# Learning a polymerase beta subunit's surface, one binder mutation at a time

The target is DNA polymerase subunit beta from a Gammaproteobacteria bacterium, possibly only one domain of it.

Target sequence: MNHKIMQSIAKLLNKLTLKASQIDDIEVMWLYGSQAKGTAHSESDIDLAIAFKNFTLSEIDRKLRPQELSLIWSEQLNLSDGKLSIIDINTVPVYLAFNVVEYGNVIYSNNNAREFKEIQRIYSQYEFEMIEYKV

The site is a continuous patch: the helix from D61 to S74, the strand around S85 and I87, the turn at V92 and P93 leading into Y95 and L96, and the later helix carrying Y126 and M130.

The binder is a 69-residue helical miniprotein. Its second long helix holds most of the positions below. Every structure and outcome here is computed by a model; nothing has been measured in a laboratory.

Starting binder: MESPEEKILIAAAELLEALIEVLRAILASGENGPEAEEISELLTRVKVVLGQVKRDIKFIREYREFRQQ

The two are predicted to dock like this:
């Protein structure tokens, strides 16, 4: 990977972690996908997963929250459509959550207890699903 | 192969994309008067919903591929 491209992505990730630190509703943020695996190129997406703090929102508002944040951050950082993708670690299928915690990297945390709790939950749920499908 | 749930979501995405085009055209016309802000807020909300619909389609496809491996 080109050294200038790697430094440009690192600078963008630093801006994203700063923005995450300014939002009380964000407790943990992971980088996953091609950027975390080291297979990214200059046109690759930035895939983020978030453990959100507020569970008292309506189900529809919780479901839409990651896309709302993605739109806000993309506008603030002048990112093209589709460049930034944000998911809620608590609302996605277990196979995706597992990929996040297994192959991704925590790039921001404001609550280490929450971070470990989500990792433990996801491994347990993944193991349970693998047992169900090994029949 | 596309599931019935996936087909419904794809159709919803197409309708939302069409709605976005209409709302953009209305805003671009400059004939909105006092409702321009409300139309702009609706456009933003429709974009958010479309983003989530596209993600749900992606989840269905990725889960199908995962199960087949």
């Amino acid at each position: 990977m080109n050294h200038k491209i790697m430094q440009s992505i690192a600078k963008l990730l630093n801006k994203l972690t700063l923005k995450a630190s300014q939002i009380d509703d964000i407790e943990v943020m992971w980088l996953y996908g091609s950027q975390a695996k080291g297979t990214a190129h200059s046109e690759s997406d930035i895939d983020l997963a978030i453990a959100f703090k507020n569970f008292t929102l309506s189900e529809i508002d919780r479901k839409l929250r990651p896309q709302e944040l993605s739109l806000i951050w993309s506008e603030q950082l002048n990112l093209s459509d589709g460049k930034l993708s944000i998911i809620d670690i608590n609302t996605v299928p277990v196979y995706l959550a597992f990929n996040v915690v297994e192959y991704g990297n925590v790039i921001y945390s404001n609550n280490n207890a929450r971070e470990f709790k989500e990792i433990q939950r996801i491994y347990s749920q993944y193991e349970f699903e693998m047992i169900e499908y090994k029949v | 192969m596309e599931s019935p749930e996936e087909k419904i979501l794809i159709a919803a995405a197409e309708l939302l994309e069409a709605l976005i085009e209409v709302l953009r055209a209305i805003l671009a016309s400059g004939e909105n008067g006092p409702e321009a802000e409300e139309i702009s807020e609706l456009l933003t909300r429709v974009k958010v919903v479309l983003g989530q619909v596209k993600r749900d389609i992606k989840f269905i496809r990725e889960y199908r591929e995962f199960r087949q491996q």

The template is the best design so far, and each mutant is compared with it. At the outset the model cannot place this binder reliably on the target, so the contacts of its residues are unknown.

## The second helix, before a settled pose

What happens if helix 2 takes V49->S, D56->F, F59->Y and E62->Q together? Two of these add polarity to greasy side chains, and two remove acids.

Prediction: the modelled interaction gets weaker, and the template stays. The mutant has no dependable pose either, so no contact explains the loss.

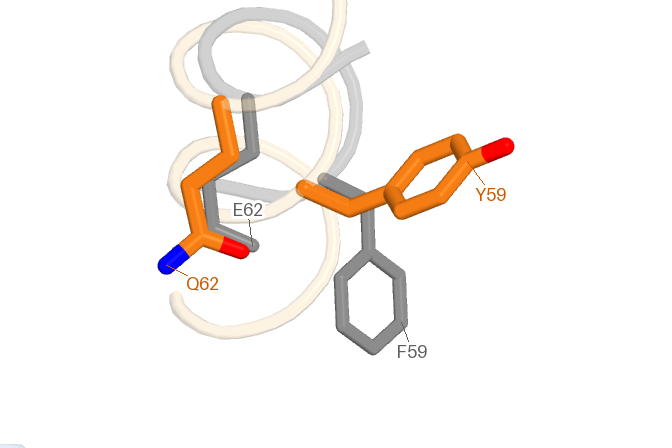
Close-up of F59->Y and E62->Q, with the old binder laid onto the new pose (old side chains gray, new ones orange); no target residue is close enough to be drawn. Each close-up shows one of several predicted models, with close polar atoms joined by dashes; the description keeps to bonds found in a majority of the models.

Can the helix accept V48->P, R55->K, F59->Y and E62->T? The contacts of the old residues are still unknown.

Prediction: a loss, with the template unchanged. The pose remains unreliable. Proline is a plausible contributor, since it disrupts helices, but the four mutations are not separated.

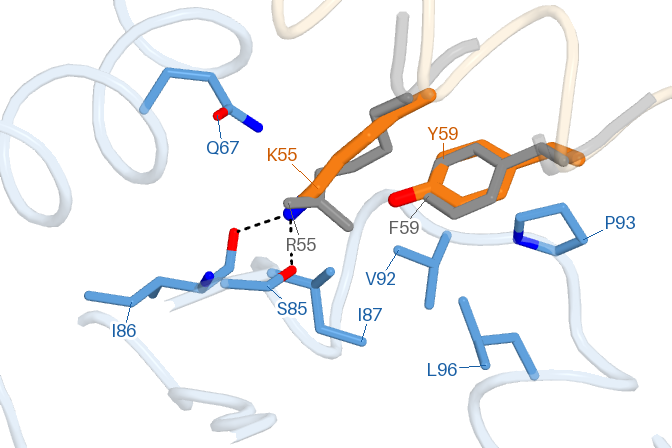
Close-up of F59->Y and R55->K, with Q67, I87, P93 and L96 among the target residues drawn.

What about R45->T, V48->E, G51->R and F59->S? This mutant moves charge around and trades an aromatic ring for a small polar group.

Prediction: weaker again, so the template stands. With no trustworthy contacts before or after, the cause stays open, and none of the four can be singled out.

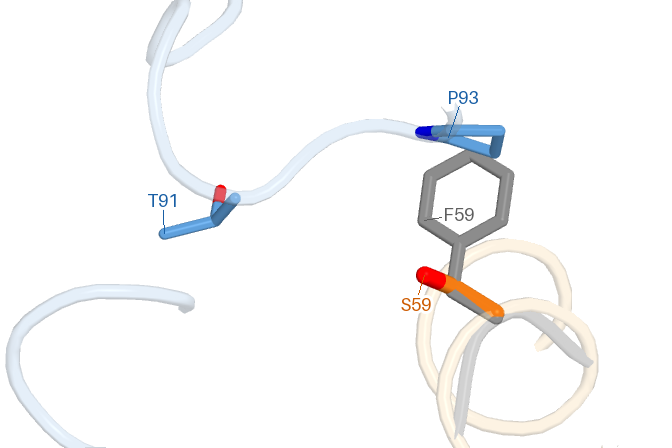
Close-up of F59->S, with the old binder laid onto the new pose and the target's T91 and P93 drawn.

Does a greasier set do better: V49->M, R55->L and F59->M, alongside the acidic Q52->E?

Prediction: little changes. The mutant roughly ties with the template, which is kept. The pose is still uncertain, and a tie among four mutations may hide effects that cancel.

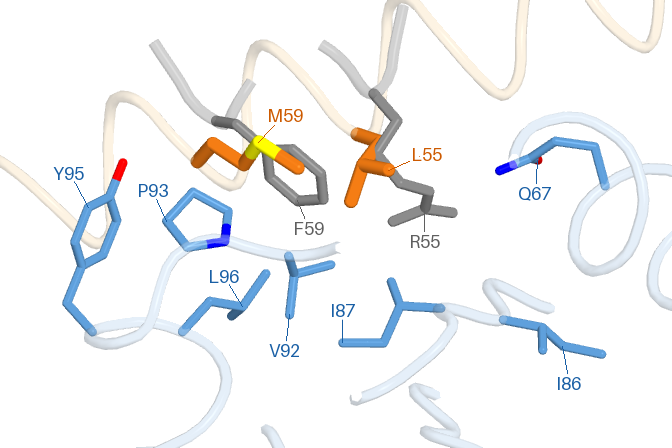
Close-up of F59->M and R55->L, with Q67, I87, V92, P93 and L96 among the target residues drawn.

Now a single mutation: is a positive charge welcome at position 52, as Q52->R?

Prediction: the interaction weakens, and the template keeps glutamine. Here the loss belongs to one residue, though without a reliable pose the contacts cannot say why.

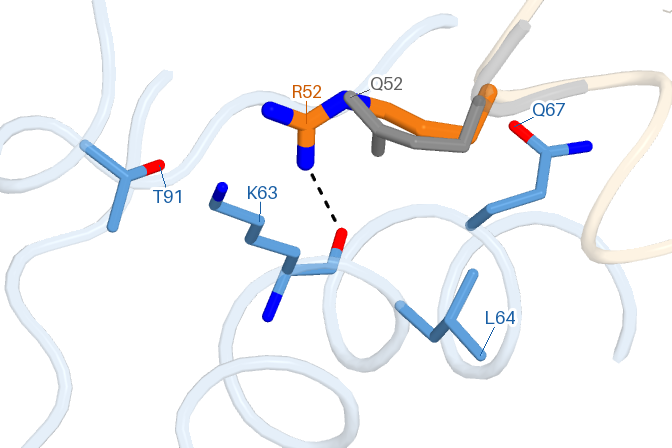
Close-up of Q52->R, with the target's K63, L64, Q67 and T91 drawn.

Could Q52->A, F59->M, E62->L and F66->R work as a group? Three make the helix greasier, while the fourth puts a charge in place of a ring.

Prediction: a loss, and nothing is carried forward. The model still gives no dependable placement, so the contacts offer no explanation.

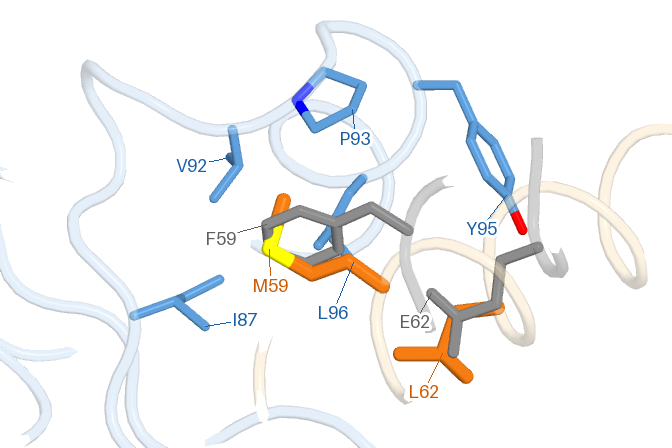
Close-up of F59->M and E62->L, with the target's I87, V92, P93, Y95 and L96 drawn.

## The middle of helix 2

What does G51->R do by itself? Glycine has no side chain to offer, and its surroundings in the complex are unknown.

Prediction: a large gain, and R51 enters the template. The model now places the binder with confidence. R51 packs against the target's Q67, S70 and L71, hydrogen-bonds to S70 and S74, and reaches the backbone of L84 with its side chain. The likely reason is that a long, polar side chain can make several contacts that glycine cannot. The same mutation sat in an earlier losing group, so its company matters.

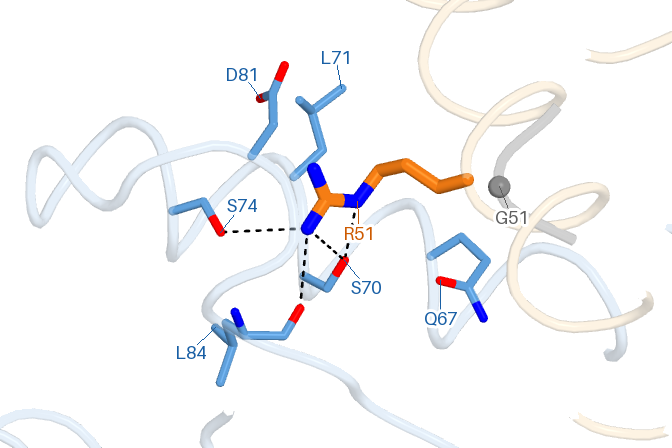
Close-up of G51->R, with the target's Q67, S70, L71, S74, D81 and L84 drawn.

## The Y95 and Y126 end

With a pose in hand, what do E5->R, E62->G, F66->W and Q68->N do together? E62 and F66 both pack on the target's Y95, while E5 and Q68 have no lasting contact.

Prediction: a gain, and all four mutations join the template. W66 now packs on Y95, Y126 and M130 and hydrogen-bonds to Y126, while G62 only grazes Y95. Elsewhere, R45 pairs with D61 and R55 hydrogen-bonds to S85. Tryptophan's broad ring probably helps among the tyrosines, but the gain is shared by four mutations.

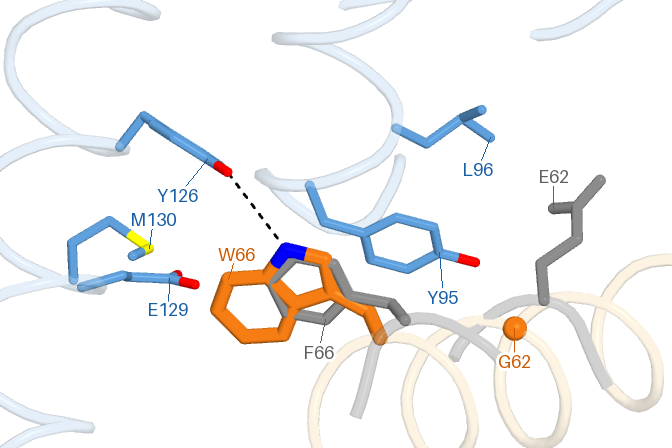
Close-up of F66->W and E62->G, with the target's Y95, L96, Y126, E129 and M130 drawn.

Does a residue away from the target matter? E21->A changes a helix 1 position with no steady contact.

Prediction: the mutant comes out about level, and the template keeps E21. A21 touches nothing either, which fits the small effect. The binder's V49 does lose its packing on the target's L64.

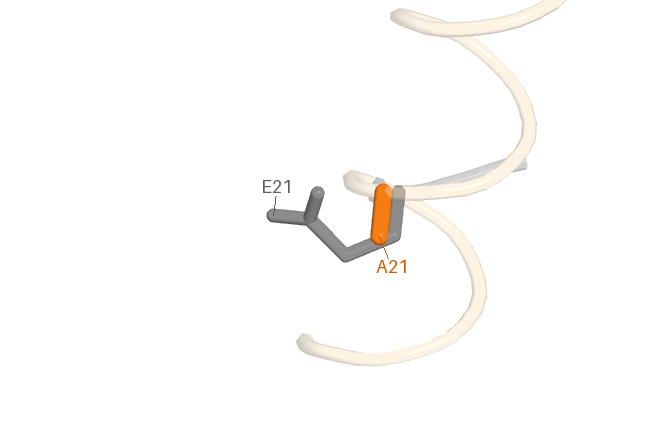
Close-up of E21->A, with no target residue close enough to be drawn.

## The P93 and L96 turn

What follows from V48->R, F59->L, R67->Y and N68->M? V48 packs on the target's L64, Q67 and E68; F59 covers I87, V92, P93 and L96; R67 grazes Y133; N68 makes no steady contact.

Prediction: a large loss, so the template holds. The confident placement disappears, and with it any reliable list of new contacts. One plausible cause is the charge put where V48 sat against greasy L64, though four mutations share the result.

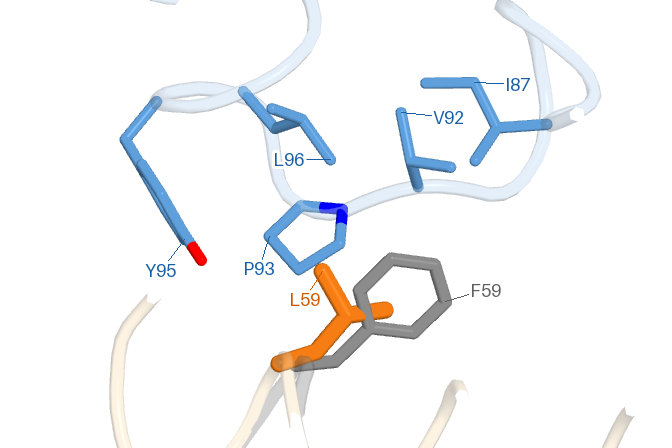
Close-up of F59->L, with the mutant laid onto the earlier design's pose and the target's I87, V92, P93, Y95 and L96 drawn.

If F59 already packs on I87, V92, P93 and L96, does the larger ring of F59->W improve matters?

Prediction: it weakens the interaction, and phenylalanine stays. W59 keeps all four contacts and adds a hydrogen bond from its own backbone to Y95. R55 and W66 also gain contacts, but R51 loses its packing on S70, and Y63 its backbone hydrogen bond to Y95. The extra bulk may disturb its neighbours.

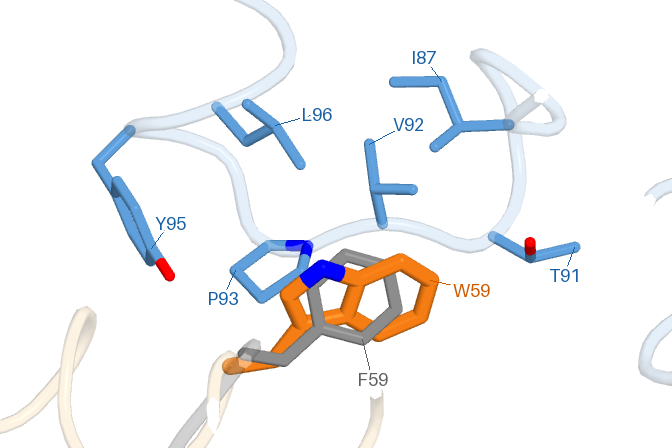
Close-up of F59->W, with I87, V92, P93, Y95 and L96 among the target residues drawn.

And the opposite move, F59->I, which gives up the ring for a compact, branched side chain at the same four contacts?

Prediction: a gain, and I59 joins the template. It packs only on P93 and L96, with a backbone hydrogen bond to Y95, and R45 loses its salt bridge with D61. Fewer contacts do not explain a better result; a smaller side chain may simply fit more comfortably.

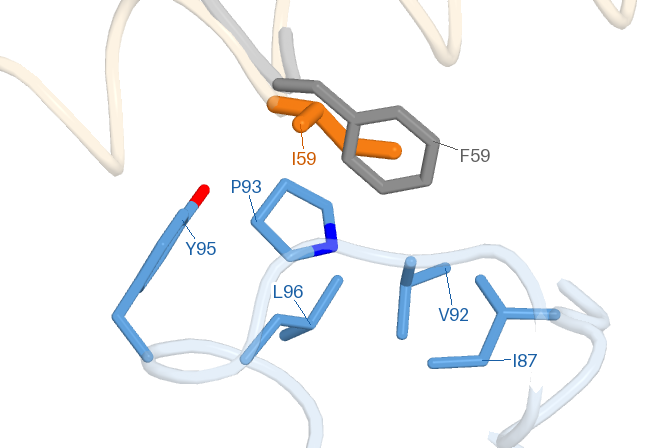
Close-up of F59->I, with the target's I87, V92, P93, Y95 and L96 drawn.

## The Q67 to L84 corner

How much rests on the arginine at 51? R51->S removes a side chain that packs on Q67, S70 and L71, hydrogen-bonds to S70 and the backbone of L84, and forms a salt bridge with D81.

Prediction: the interaction weakens, and the template keeps R51. S51 touches only Q67, by packing and a hydrogen bond. V48 gains packing on L71, but Q52 loses its hydrogen bond to Q67. Serine is probably too short, and it has no charge to offer D81.

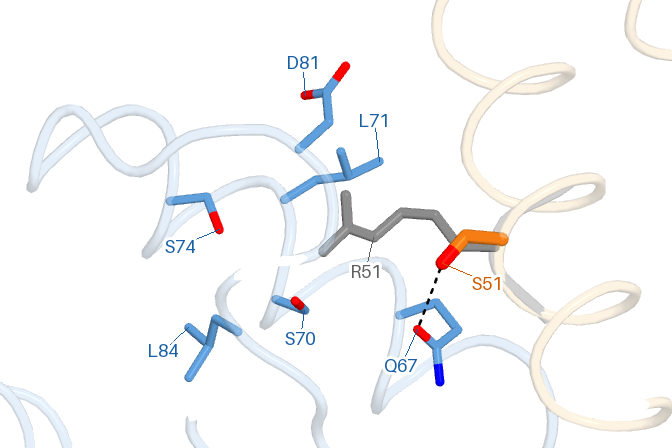
Close-up of R51->S, with the target's Q67, S70, L71, S74, D81 and L84 drawn.

Can T44->I, R45->Y, K47->M and W66->N be combined? T44 and K47 make only slight contact with L71, R45 pairs with the acid E68, and W66 packs on Y95, Y126 and M130 with a hydrogen bond to Y126.

Prediction: a steep loss, with the template untouched. The model can no longer place the binder reliably. Small, polar asparagine is a poor stand-in for tryptophan's aromatic surface, which may contribute, but the group hides each share.

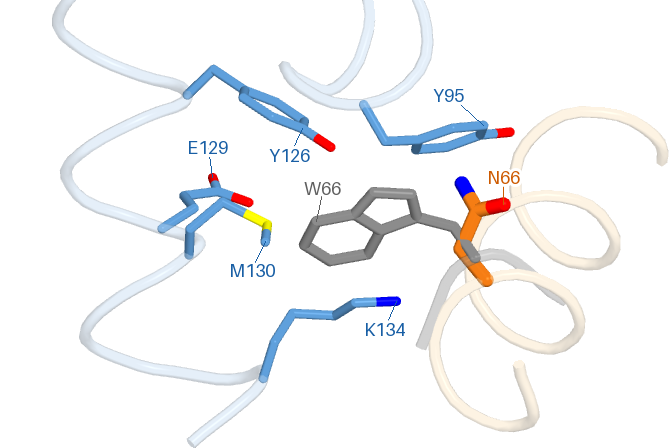
Close-up of W66->N, with the mutant laid onto the earlier design's pose and the target's Y95, Y126, E129, M130 and K134 drawn.

## Along the whole contact face

What if Q52->E, R55->M, I59->W and W66->F arrive together? Q52 packs on K63, L64 and Q67 and hydrogen-bonds to Q67; R55 packs on I87 and hydrogen-bonds to S85; I59 sits on P93 and L96; W66 covers Y95, Y126 and M130.

Prediction: a much weaker interaction, and no change to the template. E52 gains a salt bridge with K63 and W59 adds V92, but M55 loses S85, F66 keeps only Y95, and R51 loses its salt bridge with D81. Phenylalanine's smaller, nonpolar ring may account for part of this.

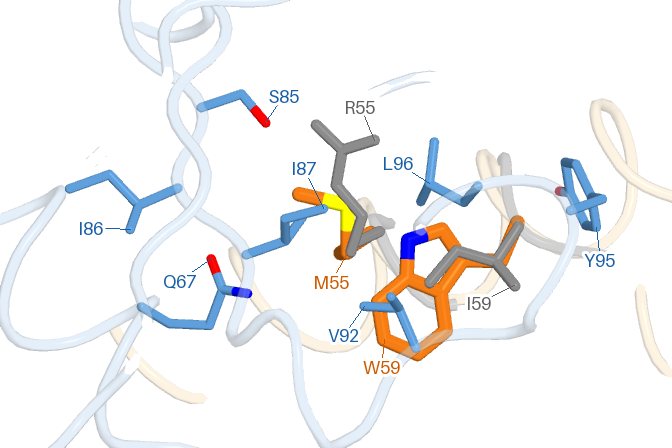
Close-up of I59->W and R55->M, with Q67, S85, I87, V92, Y95 and L96 among the target residues drawn.

Does the picture change with Q52 left alone and G62->E added to R55->M, I59->W and W66->F? G62 merely grazes Y95; the other three start from the contacts just described.

Prediction: another large loss, and the template remains. E62 still only grazes Y95. M55 again lacks the S85 hydrogen bond, W59 again adds V92, and F66 holds Y95 and M130 but not Y126. Losing polar contacts at 55 and 66 may matter, though the mutations are not isolated.

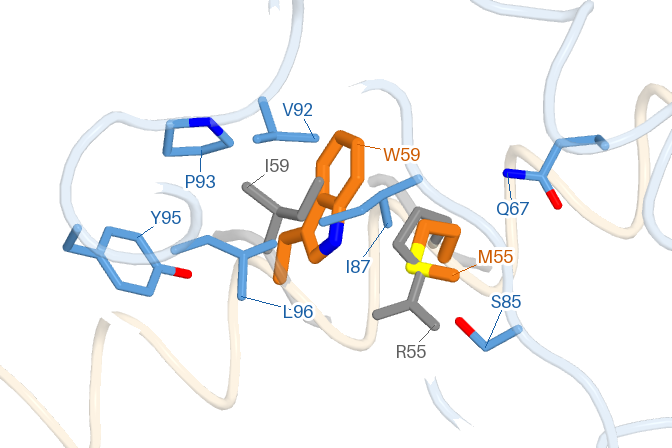
Close-up of I59->W and R55->M, with S85, I87, V92, P93 and L96 among the target residues drawn.

Could more aromatics help, through Q52->W, G62->Y and W66->Y, with R67->E alongside? Q52 holds K63, L64 and Q67, W66 holds Y95, Y126 and M130, and G62 and R67 barely meet Y95 and K134.

Prediction: the interaction becomes far weaker, so none is kept. W52 packs on I60, K63 and L64 but loses Q67. Y62 reaches L96, Y66 keeps Y95 and Y126 but not M130, and E67 touches nothing steadily. New salt bridges from K47 and K58 do not offset the loss. Tryptophan cannot replace glutamine's paired hydrogen-bonding groups, a possible factor.

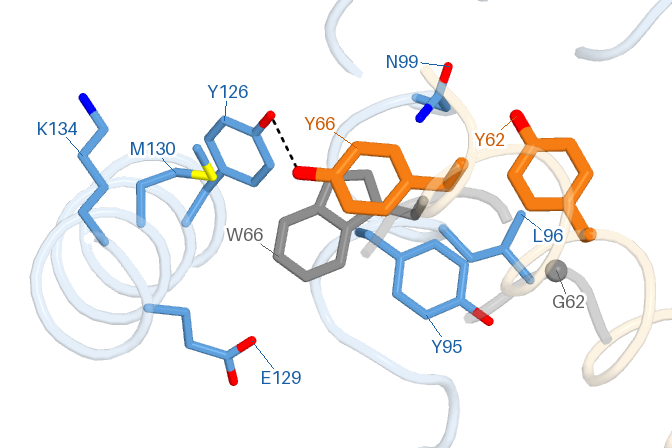
Close-up of W66->Y and G62->Y, with Y95, L96, Y126 and M130 among the target residues drawn.

## Around K63

What is the acid at 56 worth? D56->G removes a side chain that forms a salt bridge with the target's K63.

Prediction: a loss, and D56 stays in the template. G56 makes no steady contact, and Q52 stops packing on K63, while K47 and K58 pick up salt bridges with E75 and D45. The simplest inference is that K63 misses its negative partner.

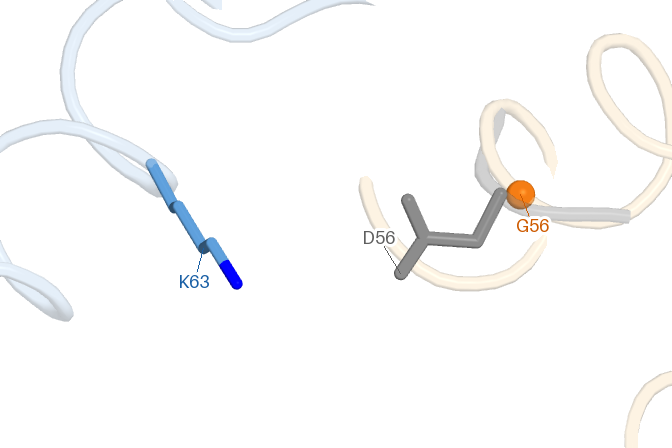
Close-up of D56->G, with the target's K63 drawn.

Can V48->P, R51->Q, Q52->E and D56->E be swapped in together? V48 packs on L64, Q67 and E68; R51 holds Q67, S70, L71, D81 and L84; Q52 holds K63, L64 and Q67; D56 pairs with K63.

Prediction: a large loss, and the template stands. The binder's placement becomes unreliable, so the new contacts are unknown. Proline in mid-helix is a likely contributor, but it is not tested alone.

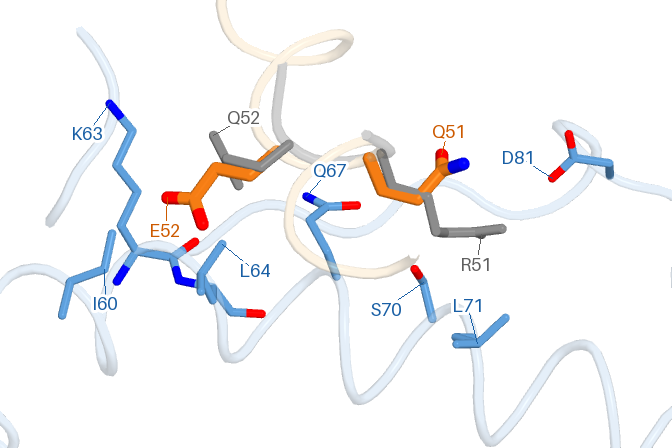
Close-up of R51->Q and Q52->E, with the mutant laid onto the earlier design's pose and K63, L64, Q67, S70, L71 and D81 among the target residues drawn.

The best design overall is therefore the F59->I mutant, which also carries G51->R, E5->R, E62->G, F66->W and Q68->N. It is predicted to be far better than the start, with a confident modelled interface.

Final binder: MESPREKILIAAAELLEALIEVLRAILASGENGPEAEEISELLTRVKVVLRQVKRDIKIIRGYREWRNQ

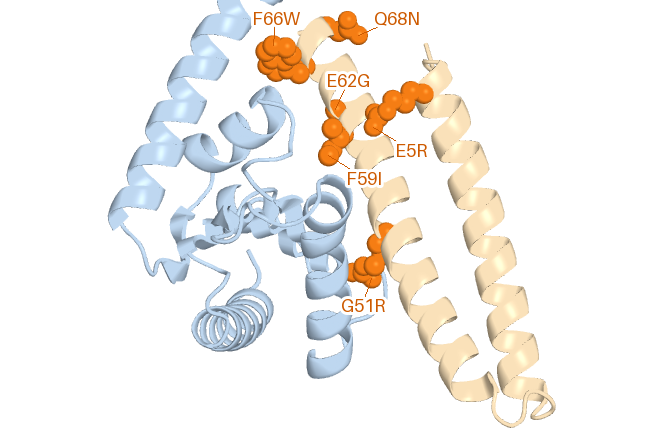
The whole final complex, with the target in pale blue, the binder in pale orange and the side chains that differ from the start as orange spheres.

## What this target wants from a binder

The predictions favor one helix lying along the whole patch. Position 51 has the clearest case: it wants a long, positive side chain that reaches S70, D81 and the backbone of L84. Glycine and serine both fare worse there in single swaps. Position 56 wants an acid opposite K63; removing it alone costs affinity in the model.

Position 59, by P93 and L96, favors compact isoleucine over phenylalanine or tryptophan. Leucine and methionine bring no gain, but they appear only in groups. Position 52 favors glutamine beside K63 and Q67. Arginine loses there alone, though in the unplaced starting design, and glutamate's salt bridge with K63 does not rescue its group.

The rest is less certain, because the mutations came together. Tryptophan at 66 suits Y95, Y126 and M130, and every group that replaces it does much worse. Valine at 48 suits L64; groups that put proline or a charge there all lose. Arginine at 45 and 55 offers polar contacts to E68 and S85. R5 sits near the like-charged K63, so its value is unclear.